Mutating a minibinder against an MqsA family antitoxin

The target is a type II toxin-antitoxin system MqsA family antitoxin from an unclassified Massilia, possibly a single domain of it: MKCPFCESTDLVHDLRDLPYAYKGSATTFEGIEGHFCRGCREGILTPRALGQFGQLAMEFRRKVDAGVG

The starting design is a 78-residue minibinder: QSYLEYALRGFMENRDDEHLKQVLYAAEMEGDLKKVLEKLGVSEEEFIEAVEEVVRNNPHSPIVRRVGEKLIEILRAQ

Co-folded model of the target and the binder:
Amino acid sequence: MKCPFCESTDLVHDLRDLPYAYKGSATTFEGIEGHFCRGCREGILTPRALGQFGQLAMEFRRKVDAGVG
Amino acid sequence: QSYLEYALRGFMENRDDEHLKQVLYAAEMEGDLKKVLEKLGVSEEEFIEAVEEVVRNNPHSPIVRRVGEKLIEILRAQ
């Protein structure tokens, strides 16, 4: 597994907080599991974490569309 | 279902920069992006349009631009 930006193979399995933005609103999803590059902080999410991220993103978009700040 | 398939499905549903990044990472890890697009019933044209939409919506992100360019290169290299 290689980081597509810095080409490092030095990725660590970790839990990271990931930002998400929609229509000028922003939030942070905590504890997202993945393999993250030590240098550039980009990473590949586990299958479970990607599913969780998608659900959280959909819920956030619905709140923003409904006007809940 | 493969990780690339899962990431691609999420990308087409959400069309955001984080999902775009995950599709690239999965495509480089597993390969065969065209095959997974065909399996999901997503045309290459439709996929490229979605990629370009995300890039346009993130004009100040060189990372998003580079990710989009790499994905299109992967498609064209097959």
């Amino acid at each position: 597994m290689k980081c597509p930006f810095c080409e490092s193979t030095d990725l660590v399995h970790d839990l990271r907080d990931l930002p998400y933005a929609y229509k000028g609103s922003a939030t942070t999803f905590e504890g997202i599991e993945g393999h993250f590059c030590r240098g550039c902080r980009e990473g590949i999410l586990t299958p479970r974490a990607l599913g969780q991220f998608g659900q959280l993103a959909m819920e956030f978009r619905r709140k923003v569309d409904a006007g809940v700040g | 279902q493969s990780y690339l398939e899962y990431a691609l499905r999420g990308f087409m549903e959400n069309r955001d920069d984080e999902h775009l990044k995950q599709v690239l990472y999965a495509a480089e890890m597993e390969g065969d992006l065209k095959k997974v697009l065909e399996k999901l019933g997503v045309s290459e044209e439709e996929f490229i349009e979605a990629v370009e939409e995300v890039v346009r919506n993130n004009p100040h992100s060189p990372i998003v631009r580079r990710v989009g360019e790499k994905l299109i290169e992967i498609l064209r290299a097959q």

The target's site includes a helical face (P47, L50, F53, G54, A57, M58, R61), strand residues (L18, Y20, E42 through L45) and loop residues such as M1, P4 and F5. Every structure here, and every gain, loss or tie, is computed rather than measured. Each variant is made from the best design so far, called the working design, and compared with it. Mutations are always in the binder.

Problem. R66W/K70W replaces two positive residues in helix 5 of the starting design, which has no reliable pose on the target. How should this variant rank against it?

Solution. Below it, by prediction. The pose stays uncertain, so contacts cannot explain the loss.

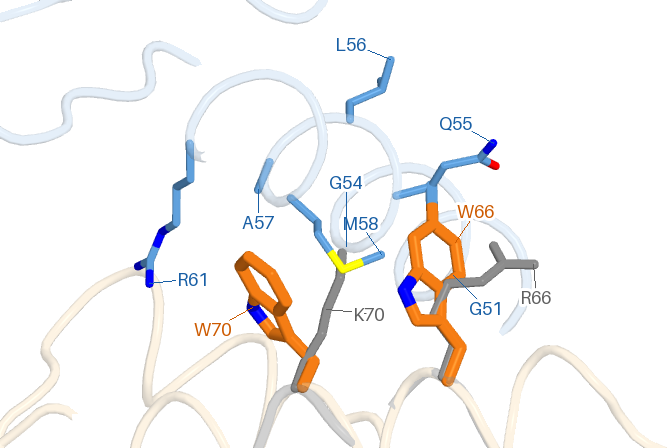
R66W/K70W near target G54, M58 and R61, with the old binder laid onto the new pose, old side chains gray, new ones orange and target residues blue. The close-ups each come from a single predicted structure, whose polar contacts are dashed; the text counts only contacts that most of the models share.

Problem. Y25F removes a hydroxyl from helix 2, whose contacts are still undefined. Would this variant outcompete the working design?

Solution. Yes, it is predicted to, and Y25F is kept. A credible pose emerges, with F25 against target P4, G43 and I44. This largely nonpolar patch probably suits an aromatic ring.

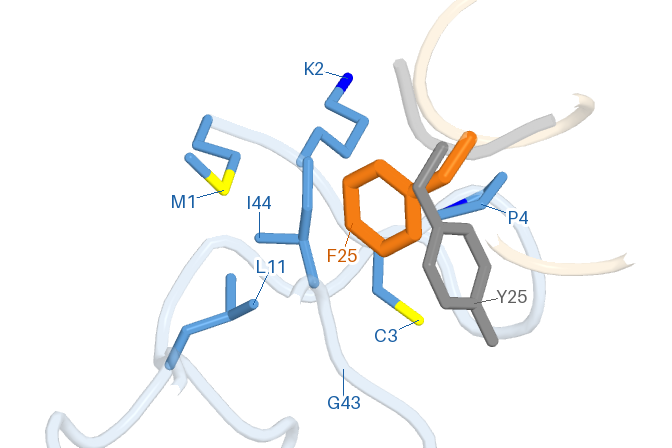
Y25F near target P4, G43 and I44.

Problem. E18N shortens and neutralizes a helix 2 residue that rests on target F53, close to the like charge of target E42. Does it weaken or strengthen binding?

Solution. It greatly weakens predicted binding, and the pose becomes unreliable. Any relief from repulsion may be outweighed by poorer packing of the short, polar asparagine against F53.

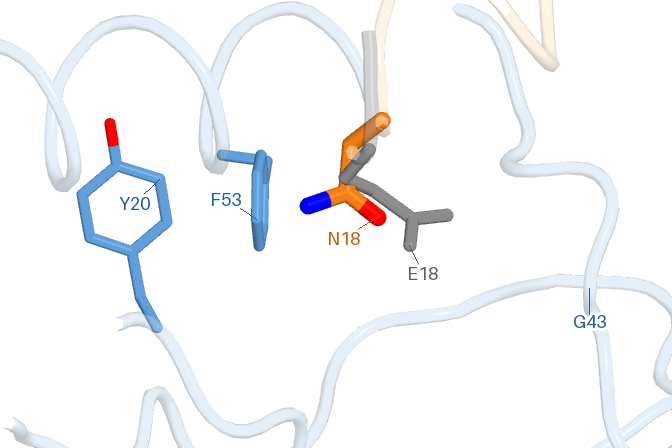
E18N near target Y20, G43 and F53.

Problem. N14L replaces a helix 1 asparagine that touches and hydrogen-bonds to target R61. With this swap, does the binder hold on any differently?

Solution. Yes, it is modelled to hold on better, and N14L is kept. L14 meets target G54, M58 and R61, and a backbone hydrogen bond links it to R61. Leucine likely buries more of this helical face.

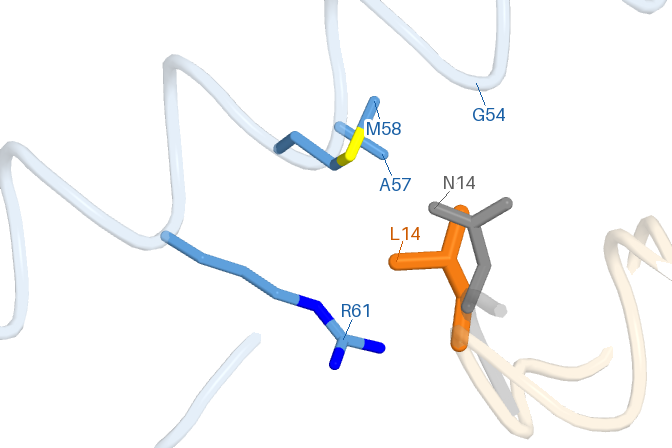
N14L near target G54, A57, M58 and R61.

Problem. G10D adds an acid in helix 1, where glycine makes no lasting contact. In which direction, if any, does binding move?

Solution. No real change is predicted, and the working design stands. D10 only grazes target L50, G54 and M58. Gains elsewhere, including binder E13 on target M58, may offset losses such as binder M29 on target I44.

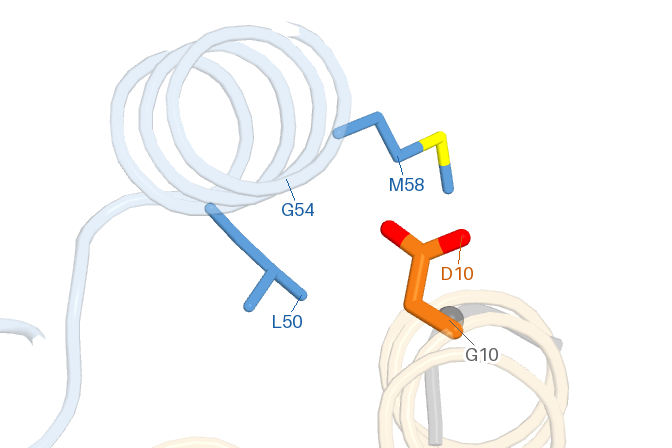
G10D near target L50, G54 and M58.

Problem. A7G/E28G removes side chains that brush target L50 from helix 1 and target P4 from helix 2. Where should this variant rank?

Solution. Below the working design in computed binding. G7 still skims L50, while G28 has no stable contact. Glycine may loosen the helices, though neither mutation can be blamed alone.

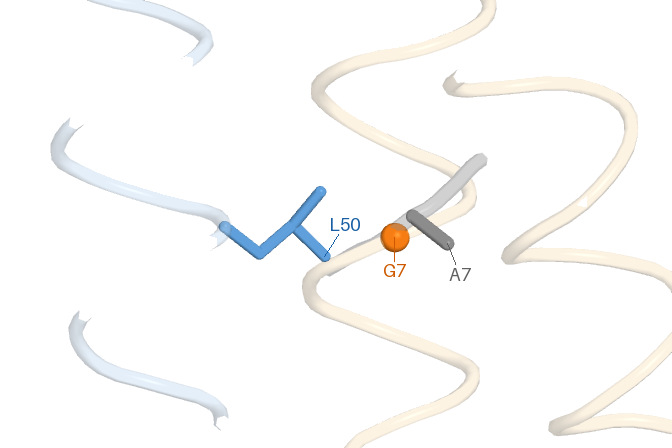
A7G near target L50.

Problem. M29E changes a helix 2 methionine lying against target M1 and I44. Would this variant outcompete the working design?

Solution. No, it is expected to lose. E29 makes no lasting contact, binder Y3 loses its packing on target I44 and L45, and binder D16 loses its hydrogen bond to target Y20. Giving up methionine's nonpolar contacts probably contributes.

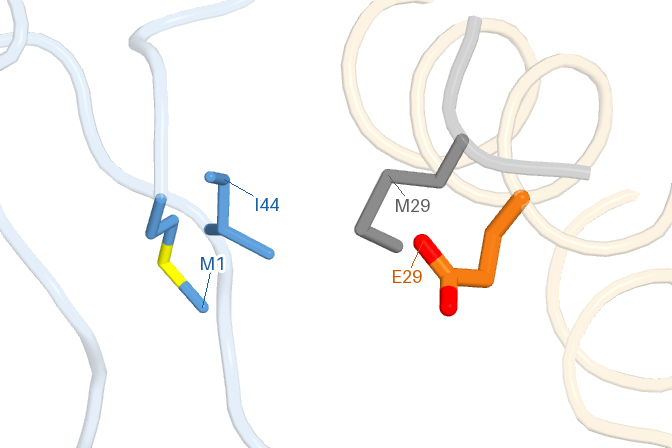
M29E near target M1 and I44.

Problem. E13D/L24M alters a helix 1 glutamate grazing target M58 and R61, and a helix 2 leucine resting on target F5. Does it weaken or strengthen binding?

Solution. Neither; predicted binding is about steady, and the pair is not kept. M24 reaches target P4 as well as F5, but D13 loses contact and binder M29 leaves target I44. These shifts may cancel.

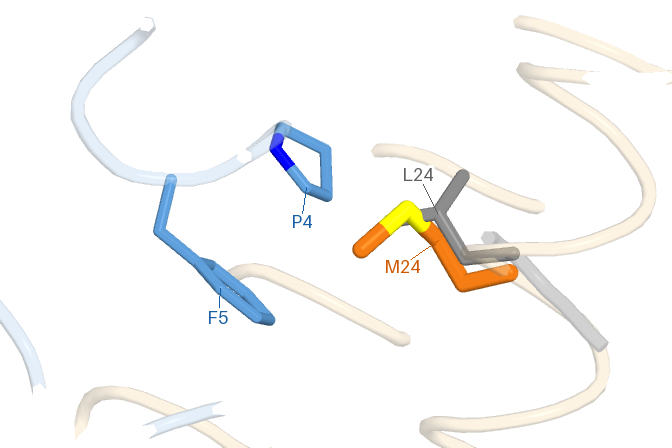
L24M near target P4 and F5.

Problem. D16E/R66H changes a loop aspartate that touches and hydrogen-bonds to target Y20, and a helix 5 arginine that hydrogen-bonds to the backbone of target F5. Does the binder hold on any differently?

Solution. Yes, it loses much of its predicted hold, and no dependable pose remains. Either hydrogen bond may need a precise side-chain reach, but the two effects cannot be separated.

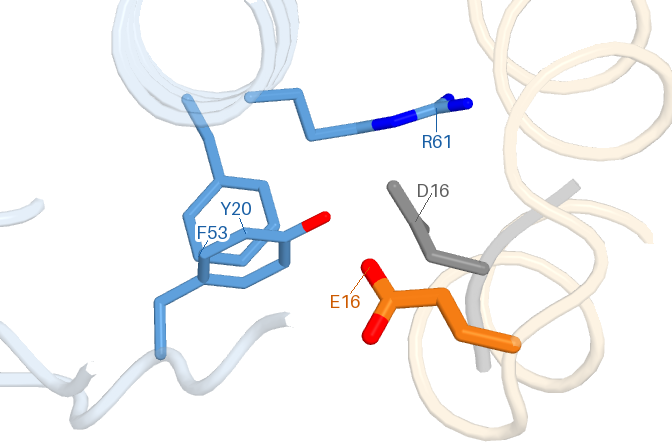
D16E near target Y20, F53 and R61.

Problem. G10D/E18M changes the contact-free glycine of helix 1 and the helix 2 glutamate that sits on target F53 near target E42. Which way, if any, does binding move?

Solution. Upward: computed binding improves, and both mutations are kept. M18 lies against target L45 and F53, while D10 brushes target L50, G54 and M58. Since G10D alone is neutral, E18M probably supplies the gain. Like asparagine, methionine removes the repulsion, but it also offers a long nonpolar chain.

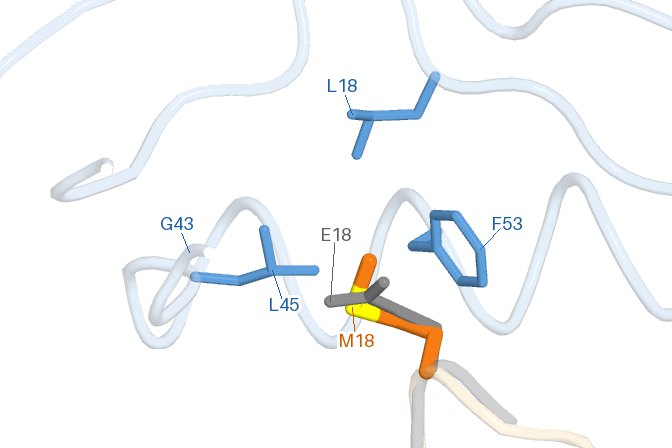
E18M near target L18, L45 and F53.

Problem. Y6L/F25Y replaces a helix 1 tyrosine on target L50 and restores the hydroxyl to the helix 2 ring on target P4 and I44. How should this variant rank?

Solution. Above the working design, by prediction, so both are carried forward. L6 and Y25 keep the same partners, leaving the gain unexplained. Given the earlier benefit of Y25F, leucine may be responsible, or the preference at position 25 may depend on context.

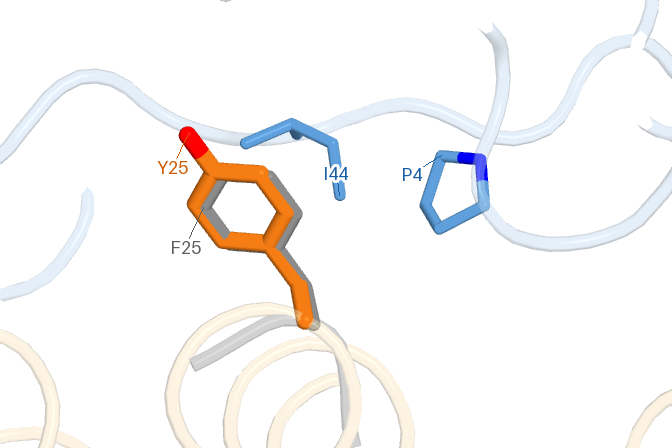
F25Y near target P4 and I44.

Problem. D16R/R66D reverses the charges of the loop residue hydrogen-bonded to target Y20 and the helix 5 residue hydrogen-bonded to the backbone of target F5. Would this variant outcompete the working design?

Solution. No, it is predicted to lose heavily. R16 still touches Y20 but bonds instead to the backbone of target A21, and D66 makes no stable contact. The new bond apparently cannot compensate for those lost.

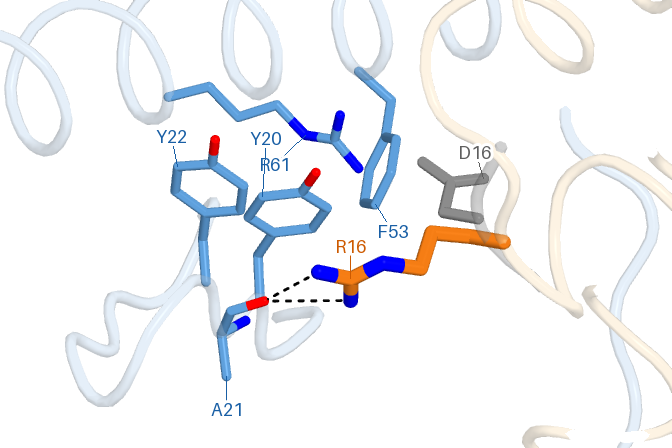
D16R near target Y20, A21 and R61.

Problem. K21Y replaces a helix 2 lysine that lies against target F5 and E42 and forms a salt bridge with the latter. Does it weaken or strengthen binding?

Solution. It sharply weakens modelled binding. Y21 touches both residues but cannot form the salt bridge, and binder Y25 slips off target P4. The missing positive charge is the likely cause.

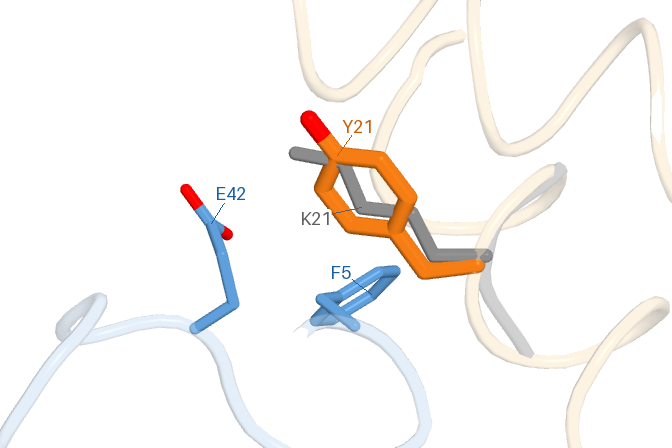
K21Y near target F5 and E42.

Problem. A26G/M29E changes two helix 2 residues, neither in lasting contact with the target in the current working design. Does the binder hold on any differently?

Solution. Yes, it is predicted to hold on better, and both are kept. Neither new residue engages the target, so contacts do not explain why. Unlike in the earlier M29E variant, methionine has no target packing to lose, which may make glutamate tolerable.

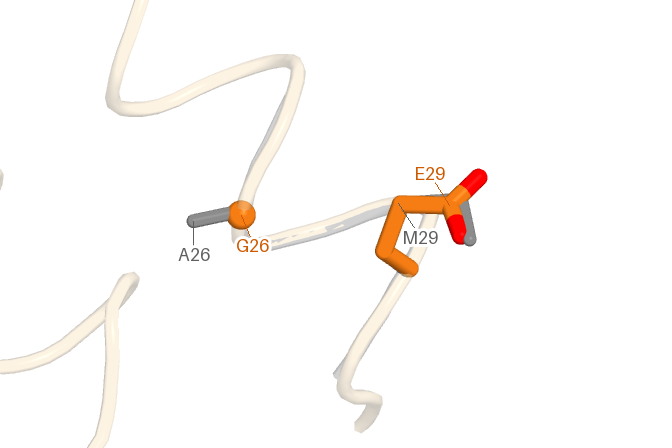
A26G/M29E, with no target residue close enough to draw.

Problem. K21P/E28D changes, in helix 2, the lysine that touches target F5 and pairs with target E42, and a glutamate grazing target P4. In which direction, if any, does binding change?

Solution. Downward: predicted binding deteriorates greatly. D28 still grazes P4, but P21 retains only F5, and binder M18 leaves target L45. As with K21Y, the lost salt bridge is a likely culprit, and proline may also distort the helix.

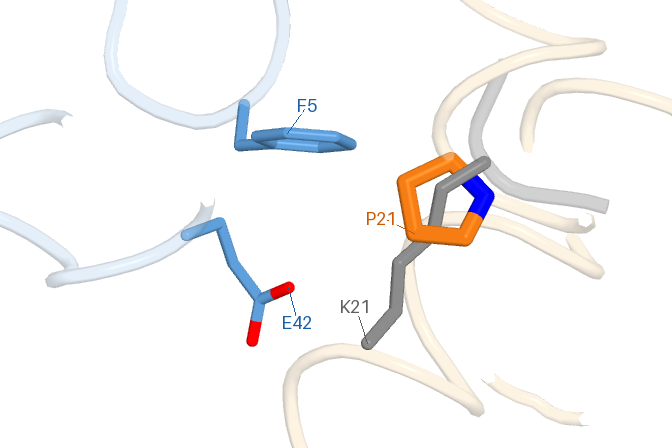
K21P near target F5 and E42.

Problem. Y3E replaces a helix 1 tyrosine that covers target P47 and L50 and hydrogen-bonds to the backbone of target L45. Where should this variant rank?

Solution. Far below the working design in computed binding. E3 keeps only P47, and the bond from binder D16 to target Y20 also disappears. Glutamate probably substitutes for neither the broad ring nor its hydrogen-donating hydroxyl.

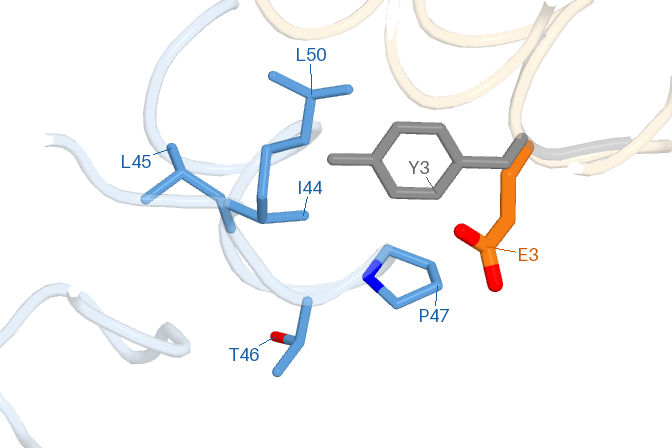
Y3E near target L45, P47 and L50.

Problem. V67M lengthens a helix 5 residue that rests on target F5. Would this variant outcompete the working design?

Solution. No, it is expected to lose. M67 still meets F5, so the contacts offer no clear reason. Compact valine may simply fit better.

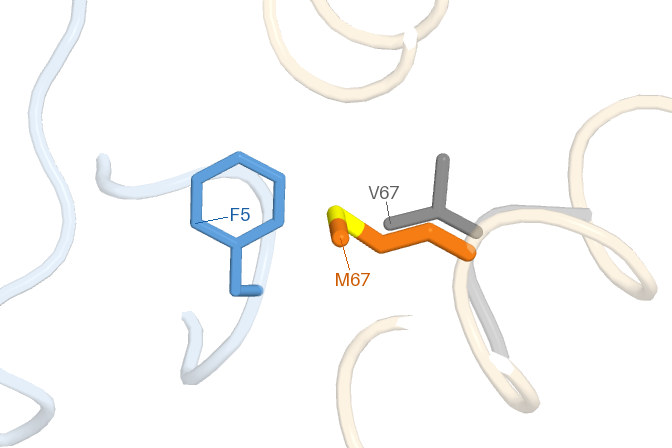
V67M near target F5.

Problem. E13R/D16N changes the helix 1 glutamate now lying on target M58 and the loop aspartate hydrogen-bonded to target Y20. Does it weaken or strengthen binding?

Solution. It weakens predicted binding. N16 touches Y20 without the hydrogen bond, R13 trades M58 for a backbone hydrogen bond with target R61, and binder D10 also leaves M58. Either the lost bond or the lost packing could be responsible.

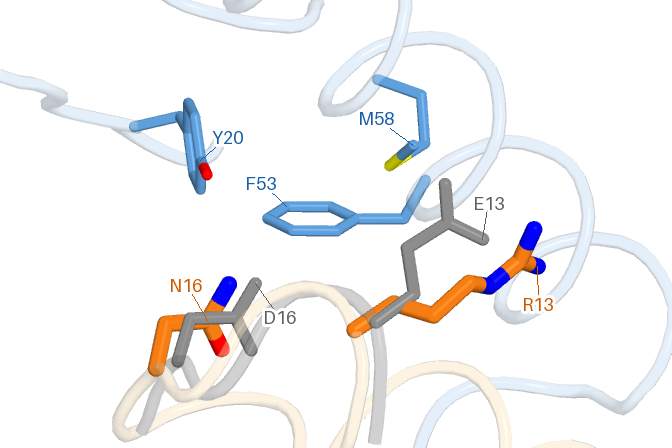
E13R/D16N near target Y20, F53 and M58.

The best design overall carries Y6L/G10D/N14L/E18M/A26G/M29E, has a confidently modelled interface and is predicted to bind far better than the start: QSYLELALRDFMELRDDMHLKQVLYGAEEEGDLKKVLEKLGVSEEEFIEAVEEVVRNNPHSPIVRRVGEKLIEILRAQ

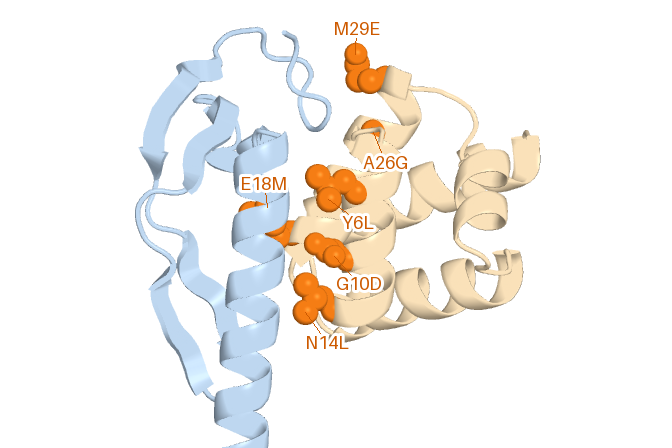
The final complex, with the target pale blue, the binder pale orange and side chains that differ from the start as orange spheres.

The predictions favor a binder that covers this target's nonpolar patches. That means leucine at position 14 against target A57, M58 and R61, methionine at 18 against target L45 and F53, an aromatic ring at 25 against target P4 and I44, and valine rather than methionine at 67 against target F5. Binder L6, H19 and I63 add further packing, though their individual worth is untested.

They also favor specific polar anchors: tyrosine at 3 for the backbone of target L45, lysine at 21 for target E42 and probably aspartate at 16 for target Y20, although that position only ever changes alongside another. Binder Q22 adds hydrogen bonds to the backbone of target G43 and L45. The predictions disfavor disturbing positions 3, 16 and 21, placing asparagine or glutamate at 18 and, on paired evidence only, replacing binder R66. Glycines and acids at the fringe of the interface give mixed results and are best judged in the design at hand.